Side-chain edits to a nanobody modelled against a SiaC family protein

A helical glutamate, shared among the starting nanobody's arginines, marked the site on the target, a SiaC family regulatory phosphoprotein domain-containing protein from Salinivirgaceae. Other acidic residues lay to one side of it and a hydrophobic patch to the other. All structures and outcomes described here were computed, and none was measured.

Target: MKPLTIKATRQSPEIYLDAEDGIMKFTGKSRPEDALLFYEPVITWIKQYANNPQPQTKVVFNLEYFNSSTTKVFKSFFECLCQIKEQAKALIIEWHYHEDDEDMQDVGEELASLYGLPFTFIAYNS

Starting nanobody: QVQLVETGGGLVQPGGSLRLSCTASGFTRRIRLMTWYRQAPGKQRELVAVIVPRLDMTNYTDSVRGRFTISRDNTKNMVYLQMNSLKPEDTAVYYCNVNYINSWGQGTQVTVSS

The two are predicted to dock like this:
């Protein structure tokens, strides 16, 4: 599979997806005008990857902010991560949040619990 | 002290419906998620449904997906389980929980038999 790279904008995150390394990274802010349209190529890529994942997959969420429409899209993404976990492949999910942002930490915990996914929570202070 | 009270159980024929209610009181922290569990005789307690109100998201165990619906009262610390197309295999004591605390109510008995 070809890597997918999307540059960050003021309204959307930087996204880096690499099937050979088993890496998915999301960085910045997510409030795109049309979340379904923006994330469609991302979800399509991840669904294809989840059909034949690497022995280890690492997913890094480093989102300073995301809106409710992005949360709806995350449903499809986390279902794909559950598919990878069901194949007995290693799955490492990092949830980065600013140490002062209790709400971002809480959302990560709620998503992990909802899907039964193993999150590692990483606070930062810059 | 948190108190969990389940109501709405009863005897129903296969294919019937019941609506369970749960009231959580004495909770001093924000309720971040609410759950329903069930325990059949001789079996371990199993998760049935979960709701995360902040995200407006739910999830279900496979055996009840499409038949059961978890919901909450937006104005109260109440959670519901609408159970449709009930089967004998759904016979159990049903328990609610909030924030996965290690405290349980008495539960409500659901019996599905012809």
């Amino acid at each position: 599979m070809k890597p997918l790279t999307i540059k960050a904008t003021r309204q959307s995150p930087e996204i880096y997806l690499d099937a050979e390394d088993g890496i998915m990274k999301f960085t910045g802010k997510s409030r795109p005008e049309d979340a379904l349209l923006f994330y469609e190529p991302v979800i399509t890529w991840i669904k294809q990857y989840a059909n034949n994942p690497q022995p280890q997959t690492k997913v890094v969420f480093n989102l300073e902010y995301f809106n409710s429409s992005t949360t709806k899209v995350f449903k499809s993404f986390f279902e794909c991560l559950c598919q990878i976990k069901e194949q007995a492949k290693a799955l490492i999910i990092e949830w980065h949040y600013h140490e002062d942002d209790e709400d971002m930490q809480d959302v990560g915990e709620e998503l992990a619990s909802l899907y039964g996914l193993p999150f590692t929570f990483i606070a930062y202070n810059s | 002290q948190v108190q969990l009270v389940e109501t709405g159980g009863g005897l129903v024929q296969p294919g019937g419906s019941l609506r369970l209610s749960c009231t959580a009181s004495g909770f001093t922290r924000r309720i971040r998620l609410m759950t329903w569990y069930r325990q059949a005789p001789g079996k371990q307690r199993e998760l049935v449904a979960v709701i995360v109100p902040r995200l407006d998201m739910t999830n279900y165990t496979d055996s009840v997906r499409g038949r059961f619906t978890i919901s909450r009262d937006n104005t109260k610390n109440m959670v519901y389980l609408q159970m449709n197309s009930l089967k004998p295999e759904d016979t159990a004591v049903y328990y609610c929980n909030v924030n996965y605390i290690n405290s349980w109510g008495q539960g409500t008995q659901v019996t599905v038999s012809s």

Numbering ran sequentially along each chain and followed no antibody scheme. Each trial edited the incumbent, the best nanobody so far, and was compared with it.

The first trial put tyrosine in place of Arg32 in CDR1 and leucine in place of Arg54 in CDR2. Arg32 had formed salt bridges with the target's Asp106, Glu109 and Glu110, and Arg54 with Asp103, Asp106 and Glu110. The variant ranked far worse and could not be placed reliably on the target. Losing positive charge opposite so acidic a surface was the likely cause.

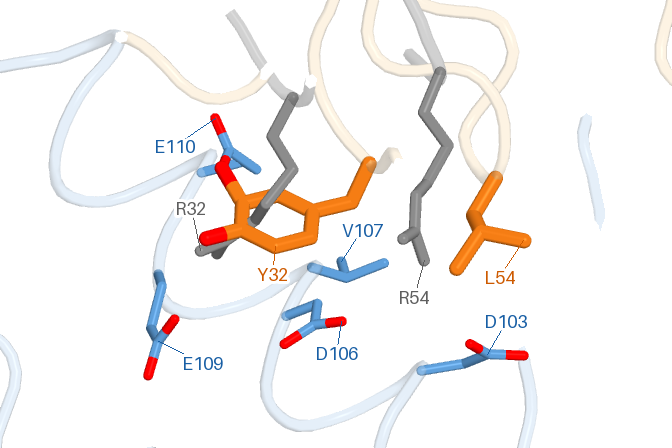
Tyrosine for Arg32 and leucine for Arg54 near target Asp103, Asp106, Glu109 and Glu110, with old side chains gray, new ones orange and target residues blue. Here and below, any dashes link polar atoms that lie close in one sampled model; the text follows the consensus of the predictions, so the two can differ.

The second trial tried glutamine in place of Asn59, a CDR2 residue that touched the target's Leu114 and hydrogen-bonded to its backbone. It came out behind in the prediction. Glutamine lay against Leu114 and Tyr115 but lost the hydrogen bond, perhaps because its amide reached too far.

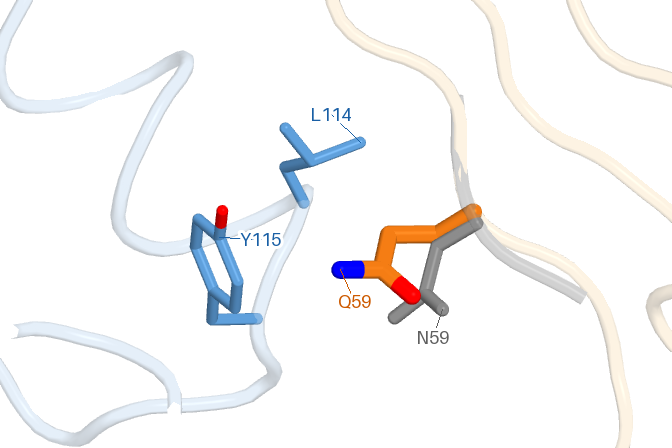
Glutamine for Asn59 beside target Leu114 and Tyr115.

Serine in place of Asn59 tested a shorter side chain at the same backbone contact in the third trial. Predicted affinity was far lower. With the docking uncertain, no contacts explained the drop.

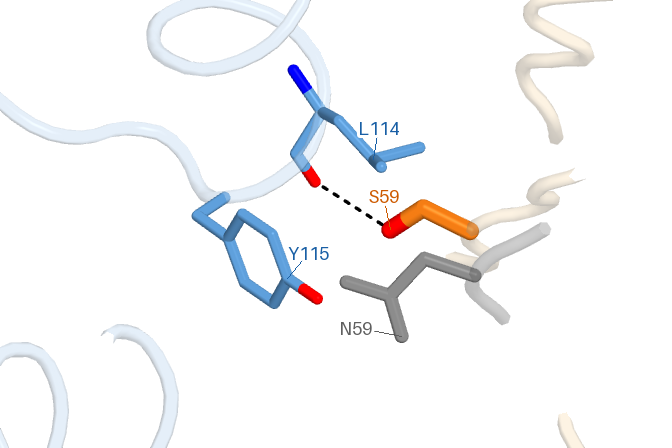
Serine for Asn59 beside target Leu114 and Tyr115.

In the fourth trial, isoleucine stood in place of Leu55, which rested on the target's Thr71 and Leu111 from CDR2. The edit was predicted to destabilize the complex greatly, leaving no dependable orientation. As the two residues are isomers, shape probably mattered more than hydrophobicity.

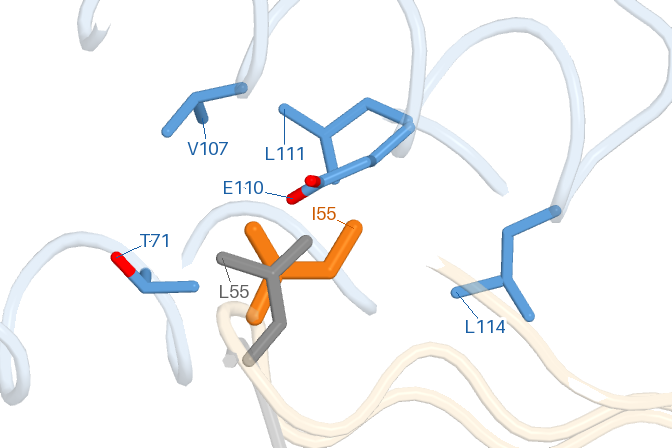
Isoleucine for Leu55, overlaid on the earlier pose near target Thr71, Leu111 and Leu114.

The fifth trial introduced isoleucine in place of both Val52 and Pro53 in CDR2. The valine had nestled against the target's Glu110 and Leu114, whereas the proline had no lasting contact. The pair ranked far worse and found no settled pose. Crowding or an altered loop shape could have been responsible.

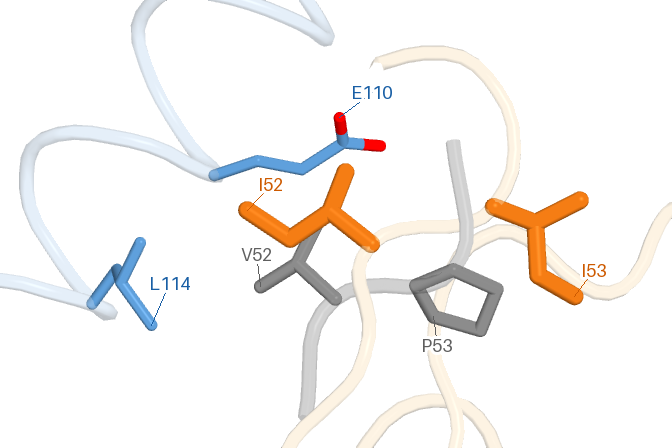
Isoleucines for Val52 and Pro53 near target Glu110 and Leu114.

The sixth trial combined glutamate in place of Arg54, partner to the target's acids, with isoleucine in place of Asn59, partner to the Leu114 backbone. It fell far behind in the prediction, with no trustworthy placement. Charge repulsion and the loss of a hydrogen-bonding side chain were both plausible causes.

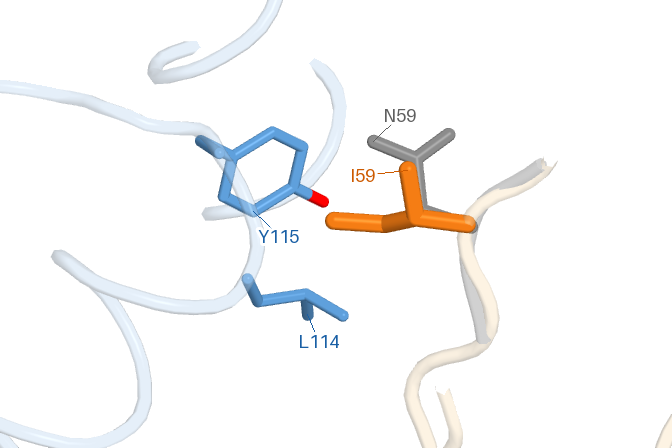
Isoleucine for Asn59, overlaid on the earlier pose near target Leu114 and Tyr115.

Histidine in place of both Val52 and Tyr100 made up the seventh trial. Val52 had touched the target's Glu110 and Leu114, and Tyr100, in CDR3, had leaned on Ser113. Predicted affinity dropped sharply and the pose became uncertain. A polar ring may have fitted the valine's space poorly, though neither edit was tested alone.

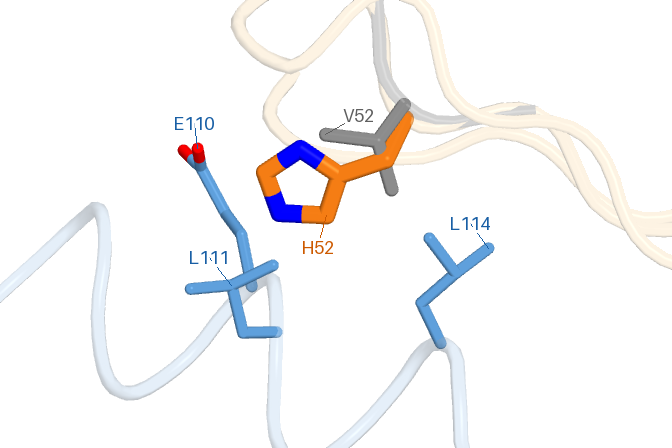
Histidine for Val52, overlaid on the earlier pose near target Glu110, Leu111 and Leu114.

The eighth trial paired tyrosine in place of Arg54 with valine in place of Met57 in CDR2. The arginine had engaged the target's acids, while the methionine spanned Thr71, Lys75, Leu111, Leu114 and Tyr115. The variant ranked far worse, without a convincing complex. As in the earlier Arg54 variants, lost positive charge was a likely contributor.

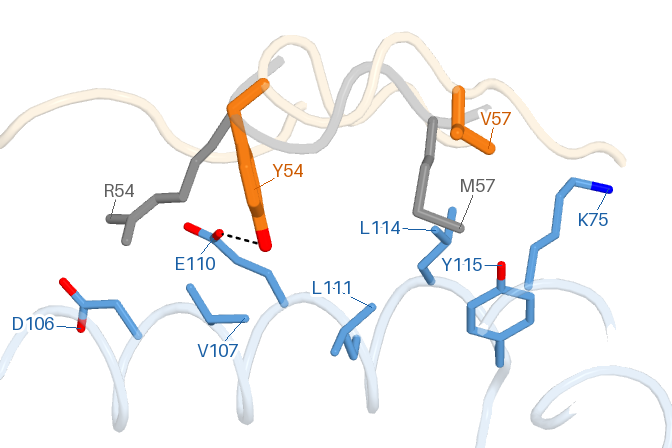
Tyrosine for Arg54 and valine for Met57 near target Lys75, Asp106, Glu110 and Leu114.

The ninth trial set asparagine in place of Leu55 and threonine in place of Met57, both of which had covered the target's Thr71 and Leu111. Together they were predicted to destabilize the complex severely. No reliable pose emerged, possibly because too little nonpolar surface remained over the patch.

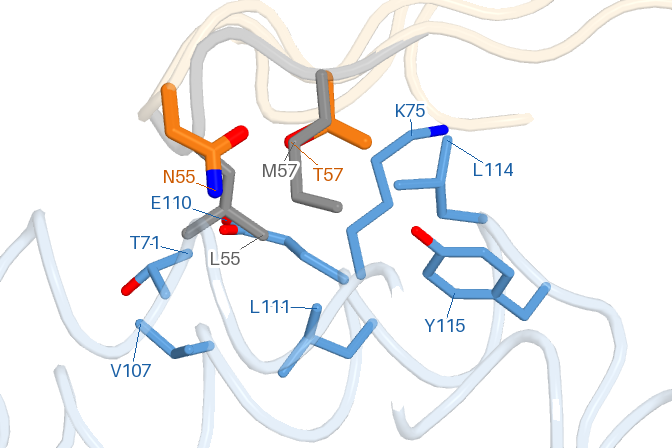
Asparagine for Leu55 and threonine for Met57, overlaid on the earlier pose near target Thr71, Leu111 and Leu114.

The tenth trial used lysine in place of Tyr100, the ring resting on the target's Ser113. It came out ahead in the prediction and became the incumbent. Lysine hydrogen-bonded to Ser113, suggesting that this hydroxyl suited a flexible polar partner. The nanobody's Leu33 also reached Ser113, although its Arg32 lost the salt bridge to Glu110.

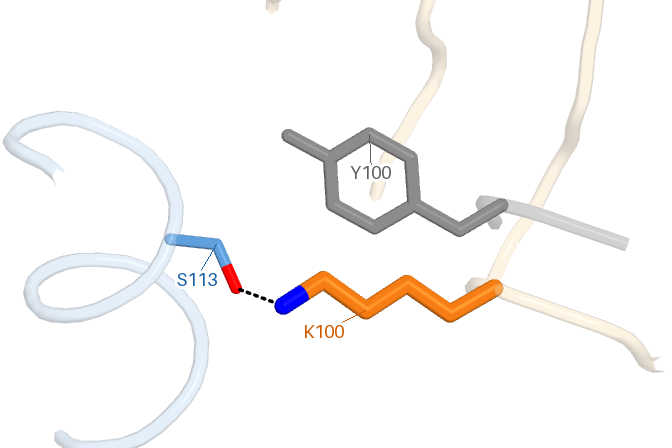
Lysine for Tyr100 beside target Ser113.

The eleventh trial brought together asparagine in place of Leu55 and serine in place of Asn59, which had contacted the target's Thr71 and Leu111, and its Leu114, respectively. The variant ranked worse. Asn55 made no persistent contact, so lost hydrophobic packing probably contributed. Ser59 kept the hydrogen bond to the Leu114 backbone, and the contacts did not explain why serine alone had fared so much worse earlier.

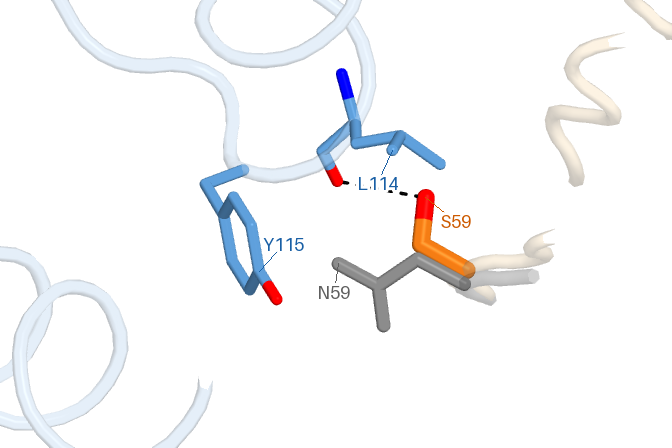
Serine for Asn59 next to target Leu114 and Tyr115.

The twelfth trial placed aspartate at two positions, in place of Met57 and of Asn102 in CDR3. Met57 then touched the target's Lys75, Leu114 and Tyr115, while Asn102 had no regular partner. Predicted affinity was higher, and both edits were carried forward. Asp57 formed a salt bridge with Lys75 and still touched Leu114, the nanobody's Asp102 remained unengaged, and its Arg32 regained the bridge to Glu110. The new charge pair may have helped, but its effect was not isolated.

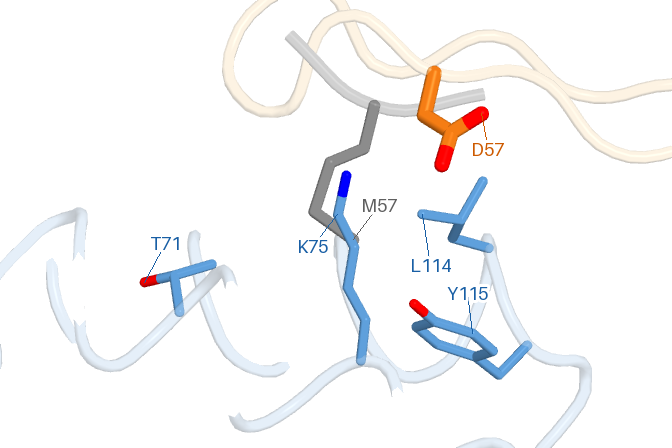
Aspartate for Met57 near target Thr71, Lys75, Leu114 and Tyr115.

The thirteenth trial examined isoleucine in place of Val52 alone, against the target's Glu110 and Leu114. It ranked far worse and gave no credible docking. That one extra carbon sufficed suggested a tight space, consistent with both earlier variants at this position.

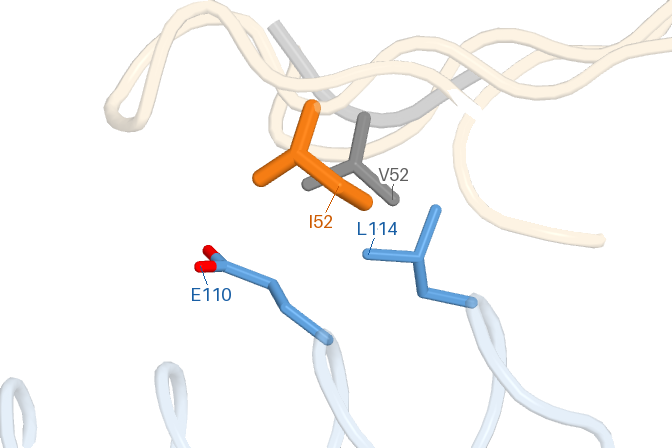
Isoleucine for Val52 beside target Glu110 and Leu114.

The fourteenth trial had isoleucine in place of Val50 in CDR2 and alanine in place of Asp57. Both old residues touched the target's Leu114, and the aspartate also paired with Lys75. The edits were predicted to stabilize the complex and passed into the incumbent. Ile50 reached Ser113 as well as Leu114, while Ala57 kept only Leu114. The Lys75 bridge thus appeared dispensable, perhaps offset by fuller packing at position 50.

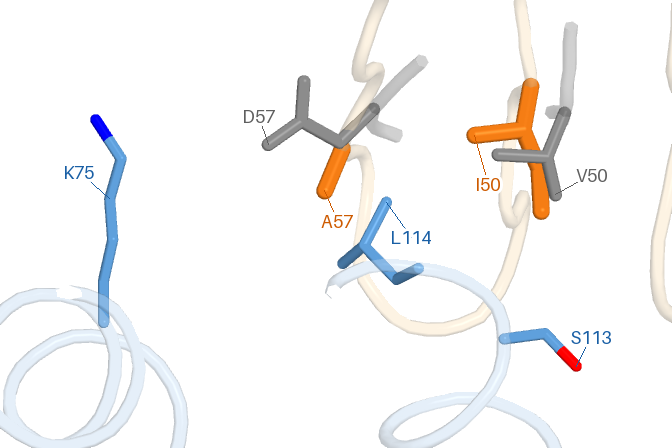
Isoleucine for Val50 and alanine for Asp57 near target Lys75, Ser113 and Leu114.

The fifteenth trial joined lysine in place of Arg32 with glycine in place of Leu55. The arginine had bridged to the target's Asp106, Glu109 and Glu110, and the leucine had covered Thr71 and Leu111. The variant came out far behind in the prediction, its position unresolved. Lysine kept the charge but lacked arginine's broad guanidinium group, and glycine offered no side chain for packing, so either could have been responsible.

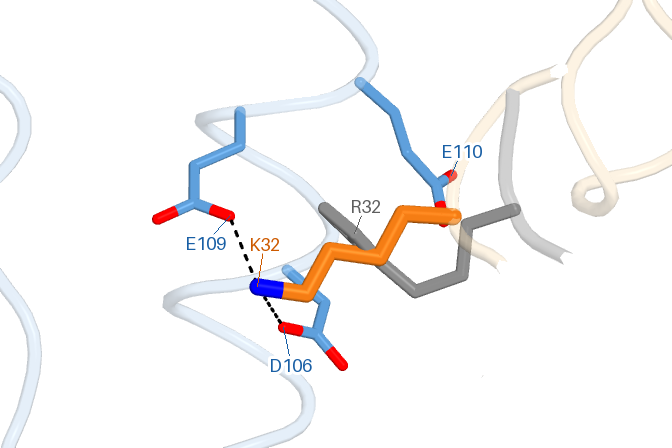
Lysine for Arg32 near target Asp106, Glu109 and Glu110.

The sixteenth trial put glycine in place of Ala57, which touched the target's Leu114, and asparagine in place of Lys100, which hydrogen-bonded to Ser113. The pair ranked better and was kept. Asn100 preserved the hydrogen bond, implying that it needed no charge, and Gly57 only grazed Leu114. The nanobody's Leu55 gained contact with Glu110 and Leu114, perhaps because glycine let the loop settle differently.

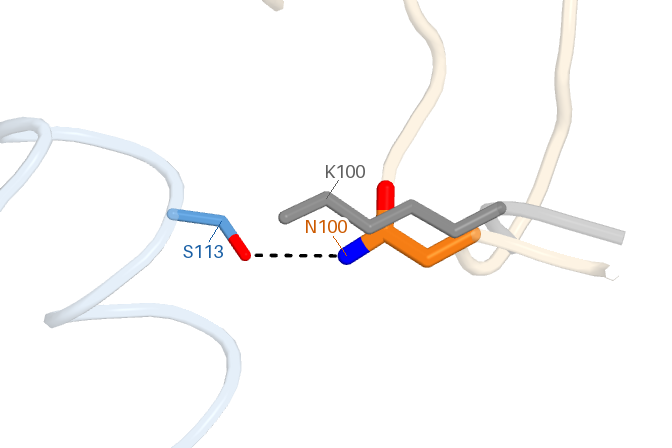
Asparagine for Lys100 beside target Ser113.

This variant was the best overall, ranking far better than the start with a confidently modelled interface. It carried Ile50, Gly57, Asn100 and Asp102.

Final nanobody: QVQLVETGGGLVQPGGSLRLSCTASGFTRRIRLMTWYRQAPGKQRELVAIIVPRLDGTNYTDSVRGRFTISRDNTKNMVYLQMNSLKPEDTAVYYCNVNNIDSWGQGTQVTVSS

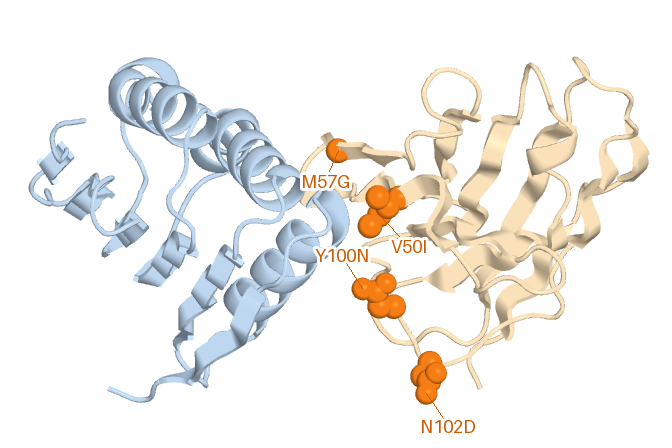
The final complex, with the target pale blue, the nanobody pale orange and side chains that differ from the start as orange spheres.

The predictions favored arginines at nanobody positions 32 and 54, facing the target's acids from Asp103 to Glu110, with Arg29 reaching the target's Glu102 in the final model. Over the target's Leu111 and Leu114 they favored closely fitted hydrophobic residues, namely Val52 and Leu55, supported by Ile50. Asparagine at 59 suited the Leu114 backbone, and a hydrogen-bonding lysine or asparagine at 100 suited Ser113. Position 57 needed no large side chain. The predictions argued against enlarging Val52, reshaping or shrinking Leu55 and replacing Asn59, and, on the evidence of paired edits only, against giving up Arg32 or Arg54.